Engineer: A tryptophan sits among small glycines and alanines in a mostly helical site on our target, an archaeal nucleoside 2-deoxyribosyltransferase. The binder is an 87-residue minibinder.

The target sequence is: MGKIRKIYVAGPLCTEENRKFLEKIDKICKEFGFDTFLPHKDAGLYKELKDIDRISKRDVEELYICDAMIGVLNGICVGAGTAWEMGYAQALGKKVVGLKTDRKINESISDISAVIAGAVKIVESIDELKKELEQLKEVMD

The starting binder is: SEEEYLEKLMKLSKKSKRAAGIVFMFLFGLEQYKEGKIKEEFDREFVEEFLEAVKKYVKENYENLTEEDKEALKEIIEVLEEIIKSS

The predicted pose of the binder on its target:
Amino acid sequence: MGKIRKIYVAGPLCTEENRKFLEKIDKICKEFGFDTFLPHKDAGLYKELKDIDRISKRDVEELYICDAMIGVLNGICVGAGTAWEMGYAQALGKKVVGLKTDRKINESISDISAVIAGAVKIVESIDELKKELEQLKEVMD
Amino acid sequence: SEEEYLEKLMKLSKKSKRAAGIVFMFLFGLEQYKEGKIKEEFDREFVEEFLEAVKKYVKENYENLTEEDKEALKEIIEVLEEIIKSS
């Protein structure tokens, strides 16, 4: 069984609040002893539709290196970049955990977003995320 | 039709976790190109590039794929090929 040492942390990046939340999750992972990759700190905020191939190559390389992924799913619907990254990690057989701490009345989860929710484990609080990190830590070194 | 192909892909996504990942990549990649637009037709260039990526993925990861993975991925490739033919 492979050891889990590095976690890819992804989610919405459009607002300062979004970016700070991801930094909080990144810090929690580091406090548990994991290395991390945090795209907006380590790779920039560069996600343009016409540059999808460039972003894909970099995301592919970092996701290939990471042992697990945490995808933040807050918002009205799953961000396309985050969902793509979760799909790739899932295709590689990595451990994928979704984190959704918000709730929206009349939240529009498309059929695609509902399929993601059925296919990956989604935790709804930071406390639940810490429980997942503890389980992942048990397979570390 | 587009809805028919999407239904097929969603059913295939339930056959294995790896197949689900490939379908998620396709659907959300497509949606990113259509952000802010009415969902209409598949972008032929995107589907062609994605198909080649799936074939490469299958070749490079073949020994790690379960039989369920292989079967589902074969069917996904066939759906993508049908989409290209019809567009």
């Amino acid at each position: 069984m492979g050891k889990i040492r590095k976690i890819y942390v992804a989610g919405p990046l459009c607002t300062e609040e979004n970016r700070k939340f991801l930094e909080k999750i990144d810090k929690i992972c580091k406090e548990f002893g994991f290395d991390t990759f945090l795209p907006h700190k380590d790779a920039g905020l560069y996600k343009e539709l016409k540059d999808i191939d460039r972003i894909s190559k970099r995301d592919v390389e970092e996701l290939y290196i990471c042992d697990a992924m945490i995808g933040v799913l807050n918002g009205i619907c799953v961000g396309a970049g985050t969902a793509w990254e979760m799909g790739y990690a899932q295709a590689l057989g990595k451990k994928v955990v979704g984190l959704k701490t918000d709730r929206k009345i009349n939240e529009s989860i498309s059929d695609i977003s509902a399929v993601i929710a059925g296919a990956v484990k989604i935790v709804e609080s930071i406390d639940e995320l810490k429980k997942e990190l503890e389980q992942l830590k048990e397979v570390m070194d | 039709s587009e809805e028919e192909y999407l239904e097929k892909l969603m059913k295939l996504s339930k056959k294995s976790k790896r197949a689900a990942g490939i379908v998620f990549m396709f659907l959300f990649g497509l949606e990113q190109y259509k952000e802010g637009k009415i969902k209409e037709e598949f972008d032929r260039e995107f589907v062609e590039e994605f198909l080649e990526a799936v074939k490469k993925y299958v070749k490079e990861n073949y020994e790690n794929l379960t039989e369920e993975d292989k079967e589902a991925l074969k069917e996904i490739i066939e759906v993508l090929e049908e989409i290209i033919k019809s567009s």

How do they meet?

Analyst: Every structure and outcome here is predicted, with no binding measurements behind it. The binder's second helix supplies most of the contacts, through K17, R18, I22, F24, M25, F28 and Q32, with M10 joining from helix 1 and Y57 from helix 3. Each step mutates the best binder so far, which we call the parent.

Engineer: Suppose I claim that R18I/M25F and the parent bind about equally. True or false?

Analyst: False; the variant is predicted to bind worse. In the parent, R18 hydrogen-bonds to the backbone of target A91, while M25 lies against target W84, G87 and Y88. Isoleucine's side chain cannot make that bond, and phenylalanine replaces a flexible chain with a rigid ring. The variant has no reliable placement, and either mutation could be responsible.

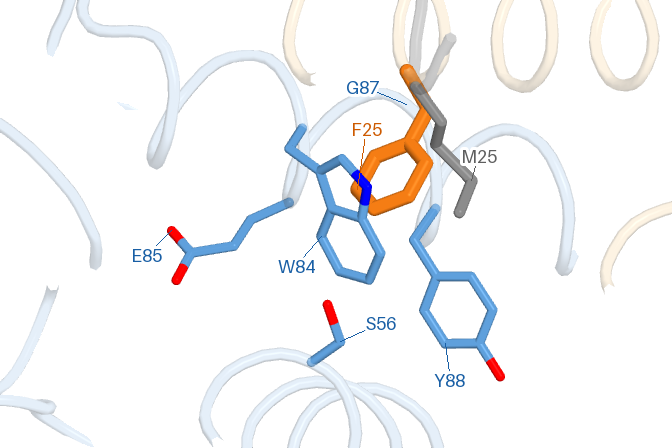
M25F is overlaid on the parent's pose near target W84, G87 and Y88, with the old side chain gray, the new one orange and target residues blue. Here and below, any dashes link polar atoms that lie close in one sampled model; some don't hold up in repeat predictions, and the text doesn't count them.

Engineer: If R18K/F28Y is made, would you call the result a stronger or weaker binder?

Analyst: Weaker, by prediction. Lysine keeps the positive charge but may not reach the backbone of target A91 as arginine does. Binder F28 sits among target A80, A83, I112 and I116, nonpolar surroundings that may not suit an added hydroxyl. Both ideas are inferences, since the variant's pose is uncertain.

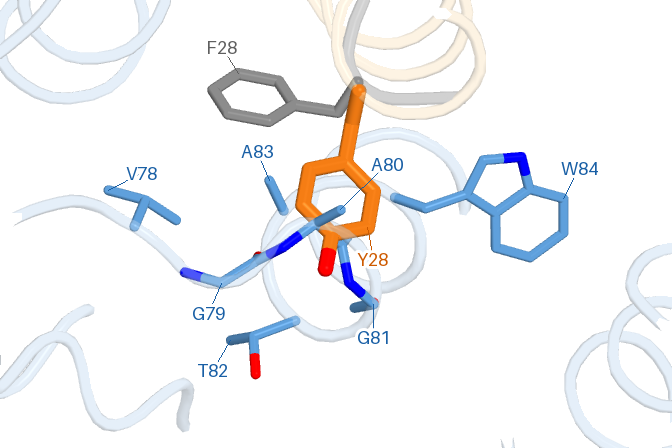
F28Y is laid onto the parent's pose beside target V78, A80, A83 and W84.

Engineer: Does M25A show enhanced affinity over the parent?

Analyst: No, predicted affinity is diminished. Alanine is probably too short to cover target W84, G87 and Y88 as methionine does. Glycine has no side chain, so target G87 likely leaves a hollow that the binder has to fill. No dependable pose emerges for the variant.

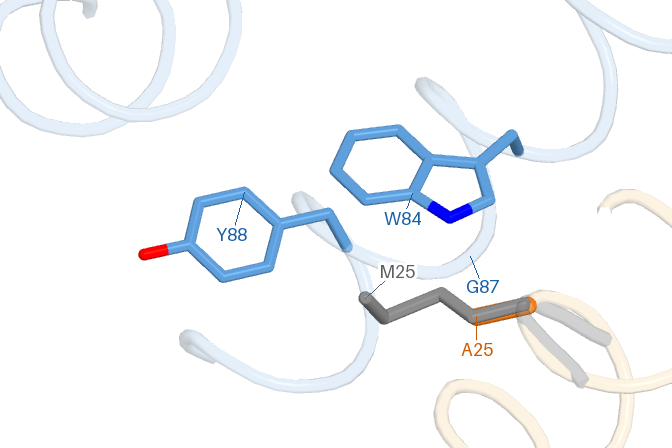
M25A is superimposed on the parent's pose with target W84, G87 and Y88.

Engineer: True or false: F24I and the parent bind about equally.

Analyst: False; F24I is predicted to bind better and becomes the parent. On helix 2, isoleucine keeps phenylalanine's contacts with target G87, V115 and I116 and gives up target A119. The smaller, branched side chain may fit more comfortably against the target's helices, though the contacts alone don't explain the gain.

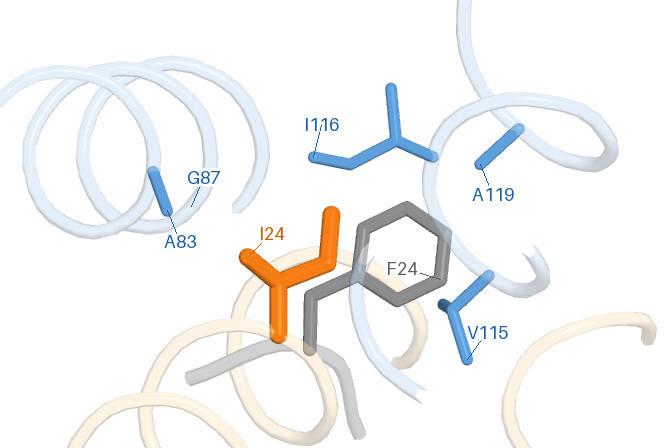
F24I is shown with target A83, G87, V115, I116 and A119.

Engineer: Would S13A/N61Q make a stronger or weaker binder?

Analyst: Stronger in the prediction, so both mutations carry forward. Position 13, on helix 1, only grazes target V115 as either serine or alanine. On helix 3, N61 has no consistent partner, whereas Q61 just reaches target L92. Both new residues generally favor helices more than the old ones, which may help, but neither can take the credit alone.

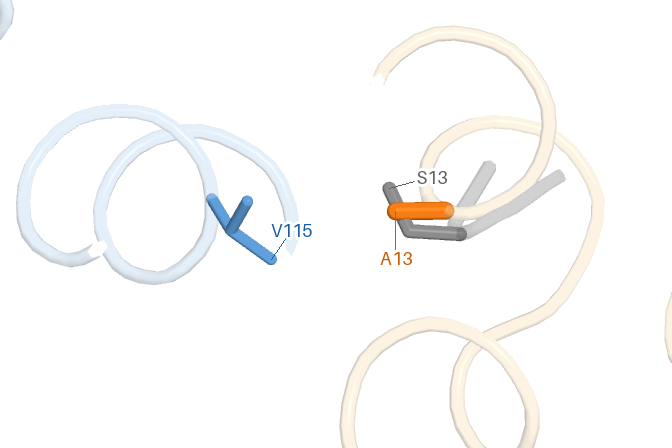
S13A appears next to target V115.

Engineer: Does R18E/N64D improve affinity over this parent?

Analyst: No, computed affinity falls sharply. Binder R18 rests against target A91 and G93 and bonds to the A91 backbone. Glutamate cannot donate a hydrogen bond, and its negative charge may sit poorly near backbone oxygens. Binder N64, on helix 3, has no lasting target contact, but its mutation could still matter. The variant cannot be placed with confidence.

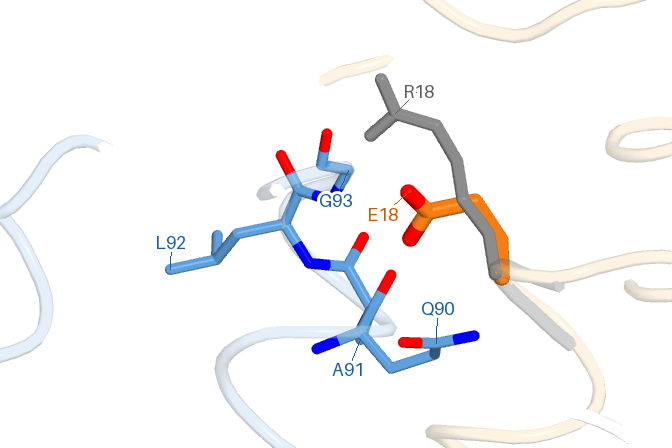
R18E is overlaid on the parent's pose near target Q90, A91, L92 and G93.

Engineer: My claim is that K17S/I22W binds about as well as the parent. True or false?

Analyst: False; it is predicted to bind far worse. Binder K17 leans on target Q90, and serine makes a hydrogen bond there instead. Tryptophan touches target A91, as I22 does, and binder F28 picks up target A83. However, binder R18 loses its bond to target A91, and binder L27 loses contact with target D111. The bulky ring may nudge the helix out of position, although the two mutations aren't separated.

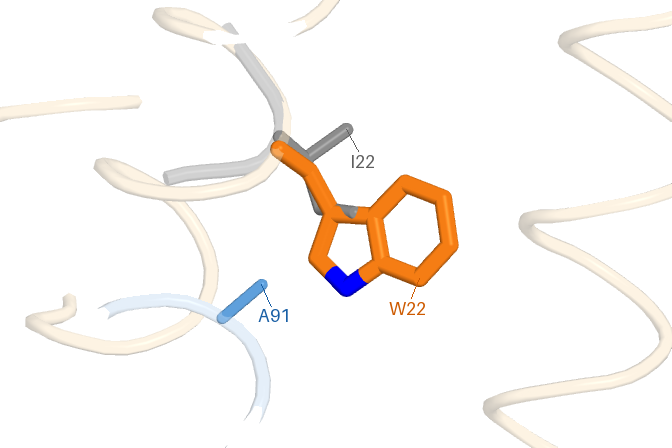
I22W is shown against target A91.

Engineer: With L27F, would you expect stronger or weaker binding?

Analyst: Weaker, as modelled. L27, on helix 2, lies against target D111 and I112, and phenylalanine retains only I112. Binder F28 gains contact with that same isoleucine, apparently without making up the difference. Leucine's shape may suit this spot better than a flat ring does.

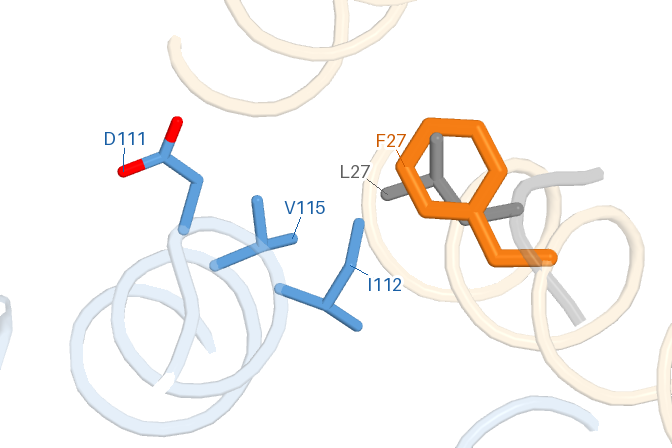
L27F appears with target D111, I112 and V115.

Engineer: Is affinity enhanced with I22T?

Analyst: No, it is predicted to be greatly diminished. Binder I22 covers target A91. Threonine is similarly branched, but smaller and polar, so it probably offers a poorer partner for alanine's methyl group. There is no trustworthy pose to confirm that.

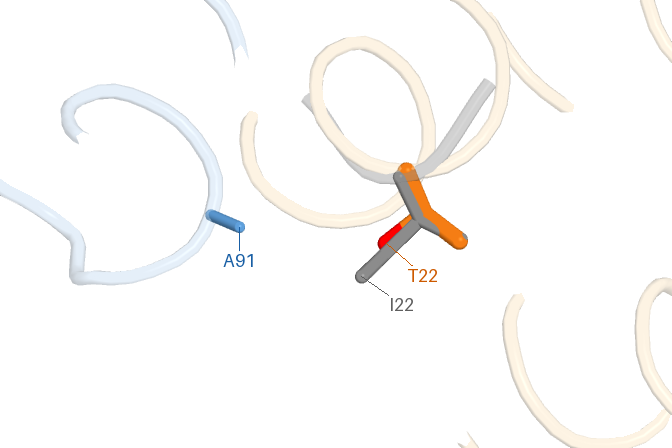
I22T is laid onto the parent's pose beside target A91.

Engineer: Say R18I/E31I and the parent bind about equally. Is that true?

Analyst: False; predicted binding is far worse. Replacing R18 again removes the group that bonds to the backbone of target A91. E31, also on helix 2, only brushes target I112 in the parent. The variant's placement is unresolved, so the loss of arginine is a plausible cause without being an isolated one.

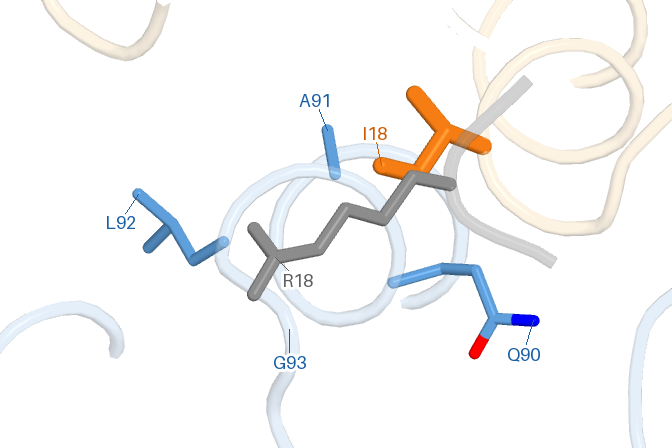
R18I is shown with target Q90, A91, L92 and G93.

Engineer: If L27R is made, is the binder stronger or weaker?

Analyst: Much weaker, by prediction. Leucine contacts target D111 and I112, and although arginine could in principle pair with the aspartate, no convincing pose appears. Together with L27F, this suggests that a compact nonpolar side chain serves better here than a larger one, even with a complementary charge.

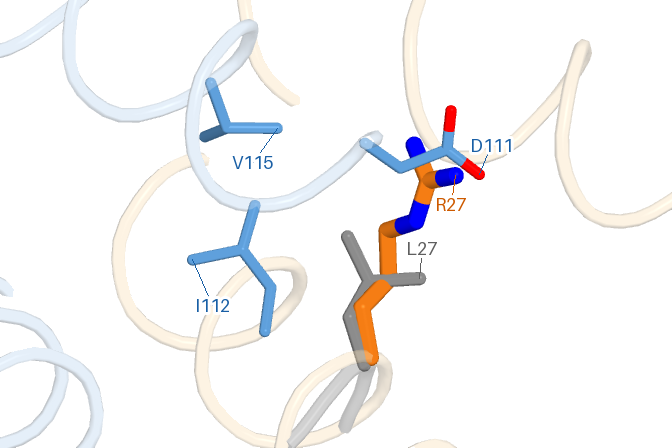
L27R is superimposed on the parent's pose near target D111, I112 and V115.

Engineer: Does Y57M show enhanced affinity over the parent?

Analyst: Yes, predicted affinity is enhanced, and this becomes the parent. From helix 3, tyrosine touches target A91 and hydrogen-bonds to its backbone. Methionine gives up the bond but spreads across target Y88, A91 and L92. Binder F28 also gains target A83, I112 and I116, while binder R18 and L27 lose target G93 and D111, respectively. Broader nonpolar packing seems to outweigh the losses.

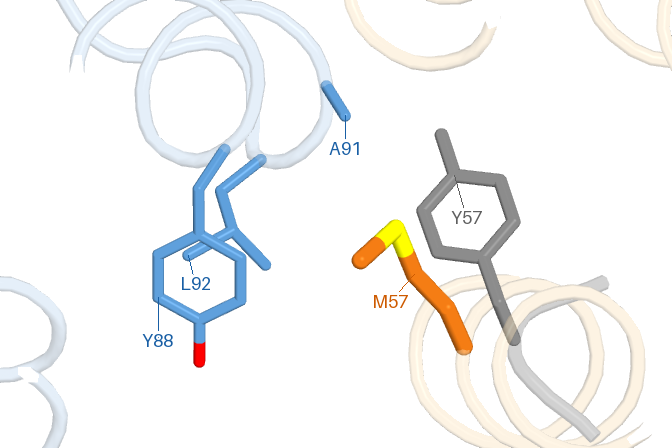
Y57M appears beside target Y88, A91 and L92.

Engineer: True or false: R18D leaves binding about where it is.

Analyst: False; it is computed to bind far worse. In the current parent, R18 bonds to the backbones of both target A91 and L92, near the end of a helix. Exposed carbonyl oxygens there should welcome a long, positive donor, whereas aspartate is short and negative. The variant has no settled pose, but this step does isolate position 18.

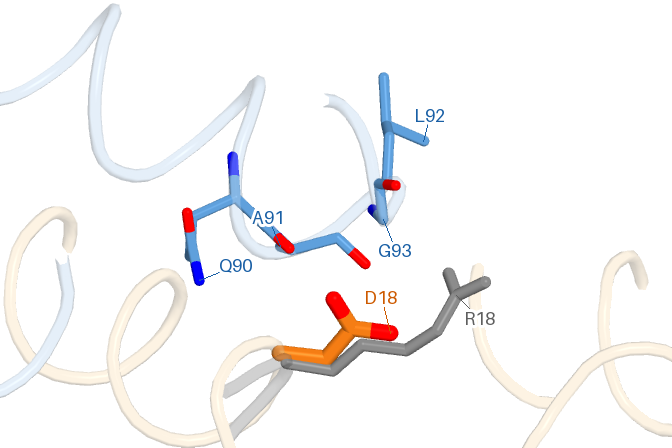
R18D is overlaid on the parent's pose with target Q90, A91, L92 and G93.

Engineer: Would you call M25Y a stronger or weaker binder?

Analyst: Far weaker in the prediction. Tyrosine touches target W84, G87 and Y88 just as methionine does, so the contacts don't explain the drop. A rigid ring may reach the same neighbors while fitting them less well.

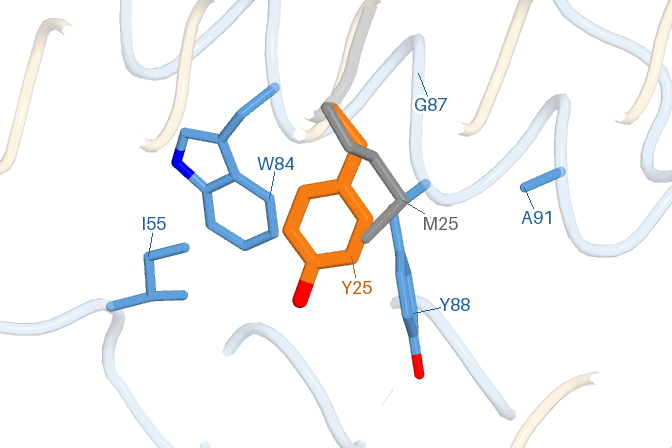
M25Y is shown among target I55, W84, G87, Y88 and A91.

Engineer: Does M25K raise affinity above the parent's?

Analyst: No, modelled affinity drops steeply, and the binder sits differently. Position 25 leaves target W84, G87 and Y88. Lysine instead bonds to the backbone of target G44, rests against target I55 and S56, and forms a salt bridge with target D59. The original patch probably tolerates a buried charge poorly, and the new polar contacts don't compensate.

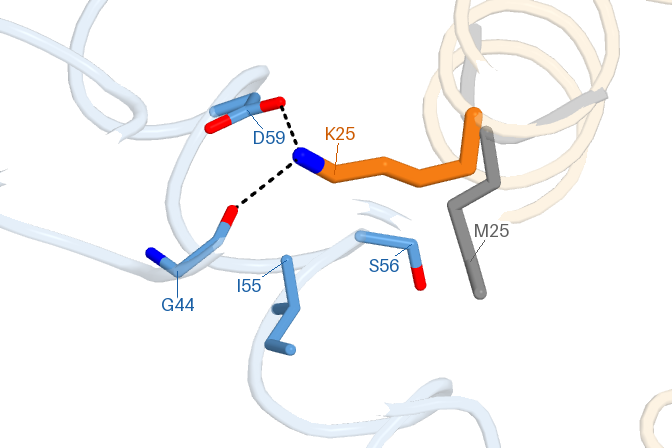
M25K appears with target G44, I55, S56 and D59, with the parent laid onto the new pose.

Engineer: I claim A53L/K85E and the parent bind about equally. True or false?

Analyst: False; the variant is predicted to bind better and is the new parent. On helix 3, A53 has no regular target contact, while leucine lightly touches target W84. Position 85, on helix 4, has no stable contact before or after. Leucine may extend the nonpolar face, or glutamate may act through the binder's fold or charge, but their shares are unknown.

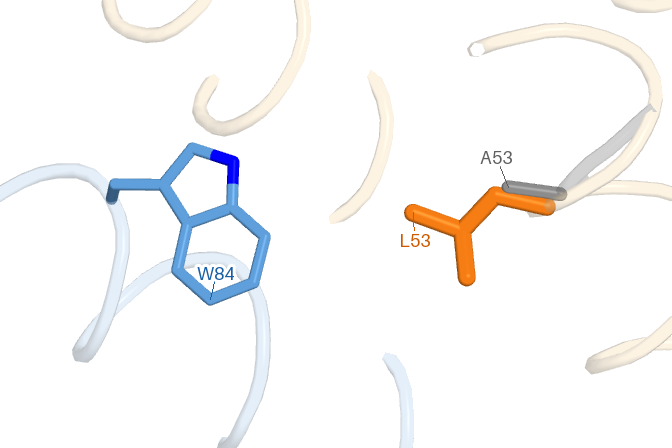
A53L is shown near target W84.

Engineer: If M25L/E31L is made, is the result stronger or weaker?

Analyst: Much weaker, as computed. Leucine at 25 keeps target W84 and Y88 but loses G87, and position 31 loses its faint contact with target A80. Branched leucine may fail to enter the hollow that unbranched methionine reaches. That fits the other replacements of M25, although E31L may contribute too.

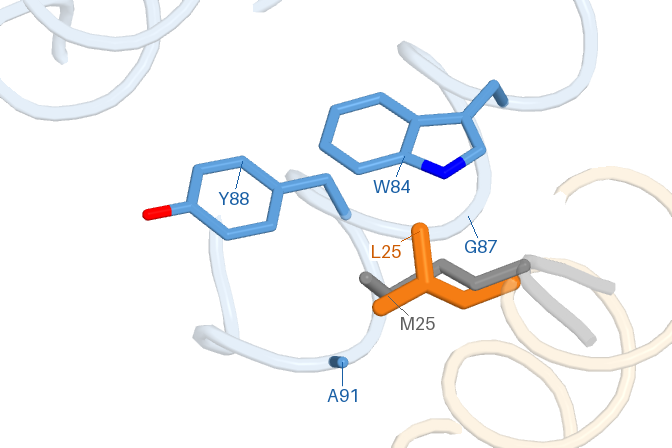
M25L appears with target W84, G87, Y88 and A91.

Engineer: Does G21N/M57F show enhanced affinity?

Analyst: No, predicted affinity is greatly diminished. G21, on helix 2, skims target G87, Q90 and A91, where there may be little room for a side chain. Phenylalanine puts a ring back where binder M57 fits against target Y88, A91 and L92. Either could disrupt the fit, and the variant's pose is too uncertain to say which.

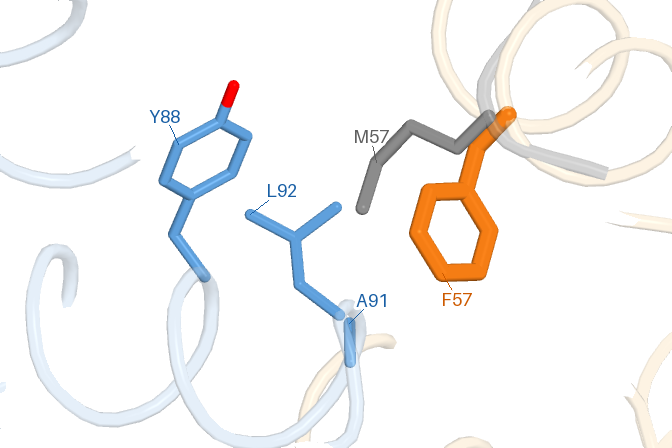
M57F is laid onto the parent's pose beside target Y88, A91 and L92.

Engineer: True or false: E31N and the parent bind about equally.

Analyst: True, they are predicted to be comparable, and the parent stays. Glutamate only grazes target A80, and asparagine has no persistent contact, which suggests that position 31 is peripheral.

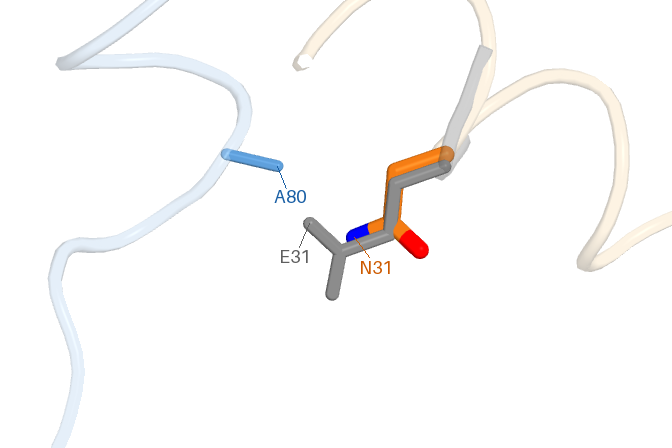
E31N is shown near target A80.

Engineer: Which design comes out best overall?

Analyst: The one carrying S13A/F24I/A53L/Y57M/N61Q/K85E. It is predicted to bind far better than the starting design, and its interface is modelled with confidence.

Its sequence is: SEEEYLEKLMKLAKKSKRAAGIVIMFLFGLEQYKEGKIKEEFDREFVEEFLELVKKMVKEQYENLTEEDKEALKEIIEVLEEIIESS

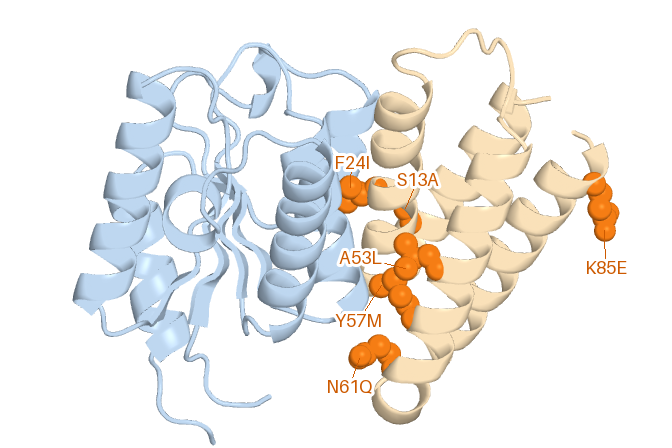
The final complex shows the target in pale blue and the binder in pale orange, with side chains that differ from the start as orange spheres.

Engineer: So what does this target want from a binder?

Analyst: The predictions favor a closely fitted nonpolar face with a polar anchor beside it. At binder position 25, they favor slender, flexible methionine across target W84, G87 and Y88. The anchor is binder R18, bonding to the backbone of target A91 and L92. Every variant that replaces either one fares worse, though several carry a second mutation.

Around those, they favor aliphatic side chains: binder I22 on target A91, I24 on target G87, V115 and I116, M57 on target Y88, A91 and L92, and leucine at 27. Binder F28 supplies a ring spanning target V78, A80, A83, W84, I112 and I116. Binder M10, Q32 and Q61 complete the interface, though their individual worth is untested.

The predictions argue against acidic residues at 18, against shrinking, charging or adding a ring to 25, against threonine at 22, and against phenylalanine or arginine at 27. With less certainty, because the mutations come in pairs, they also favor keeping glycine at 21 and avoiding tryptophan at 22, tyrosine at 28 and phenylalanine at 57.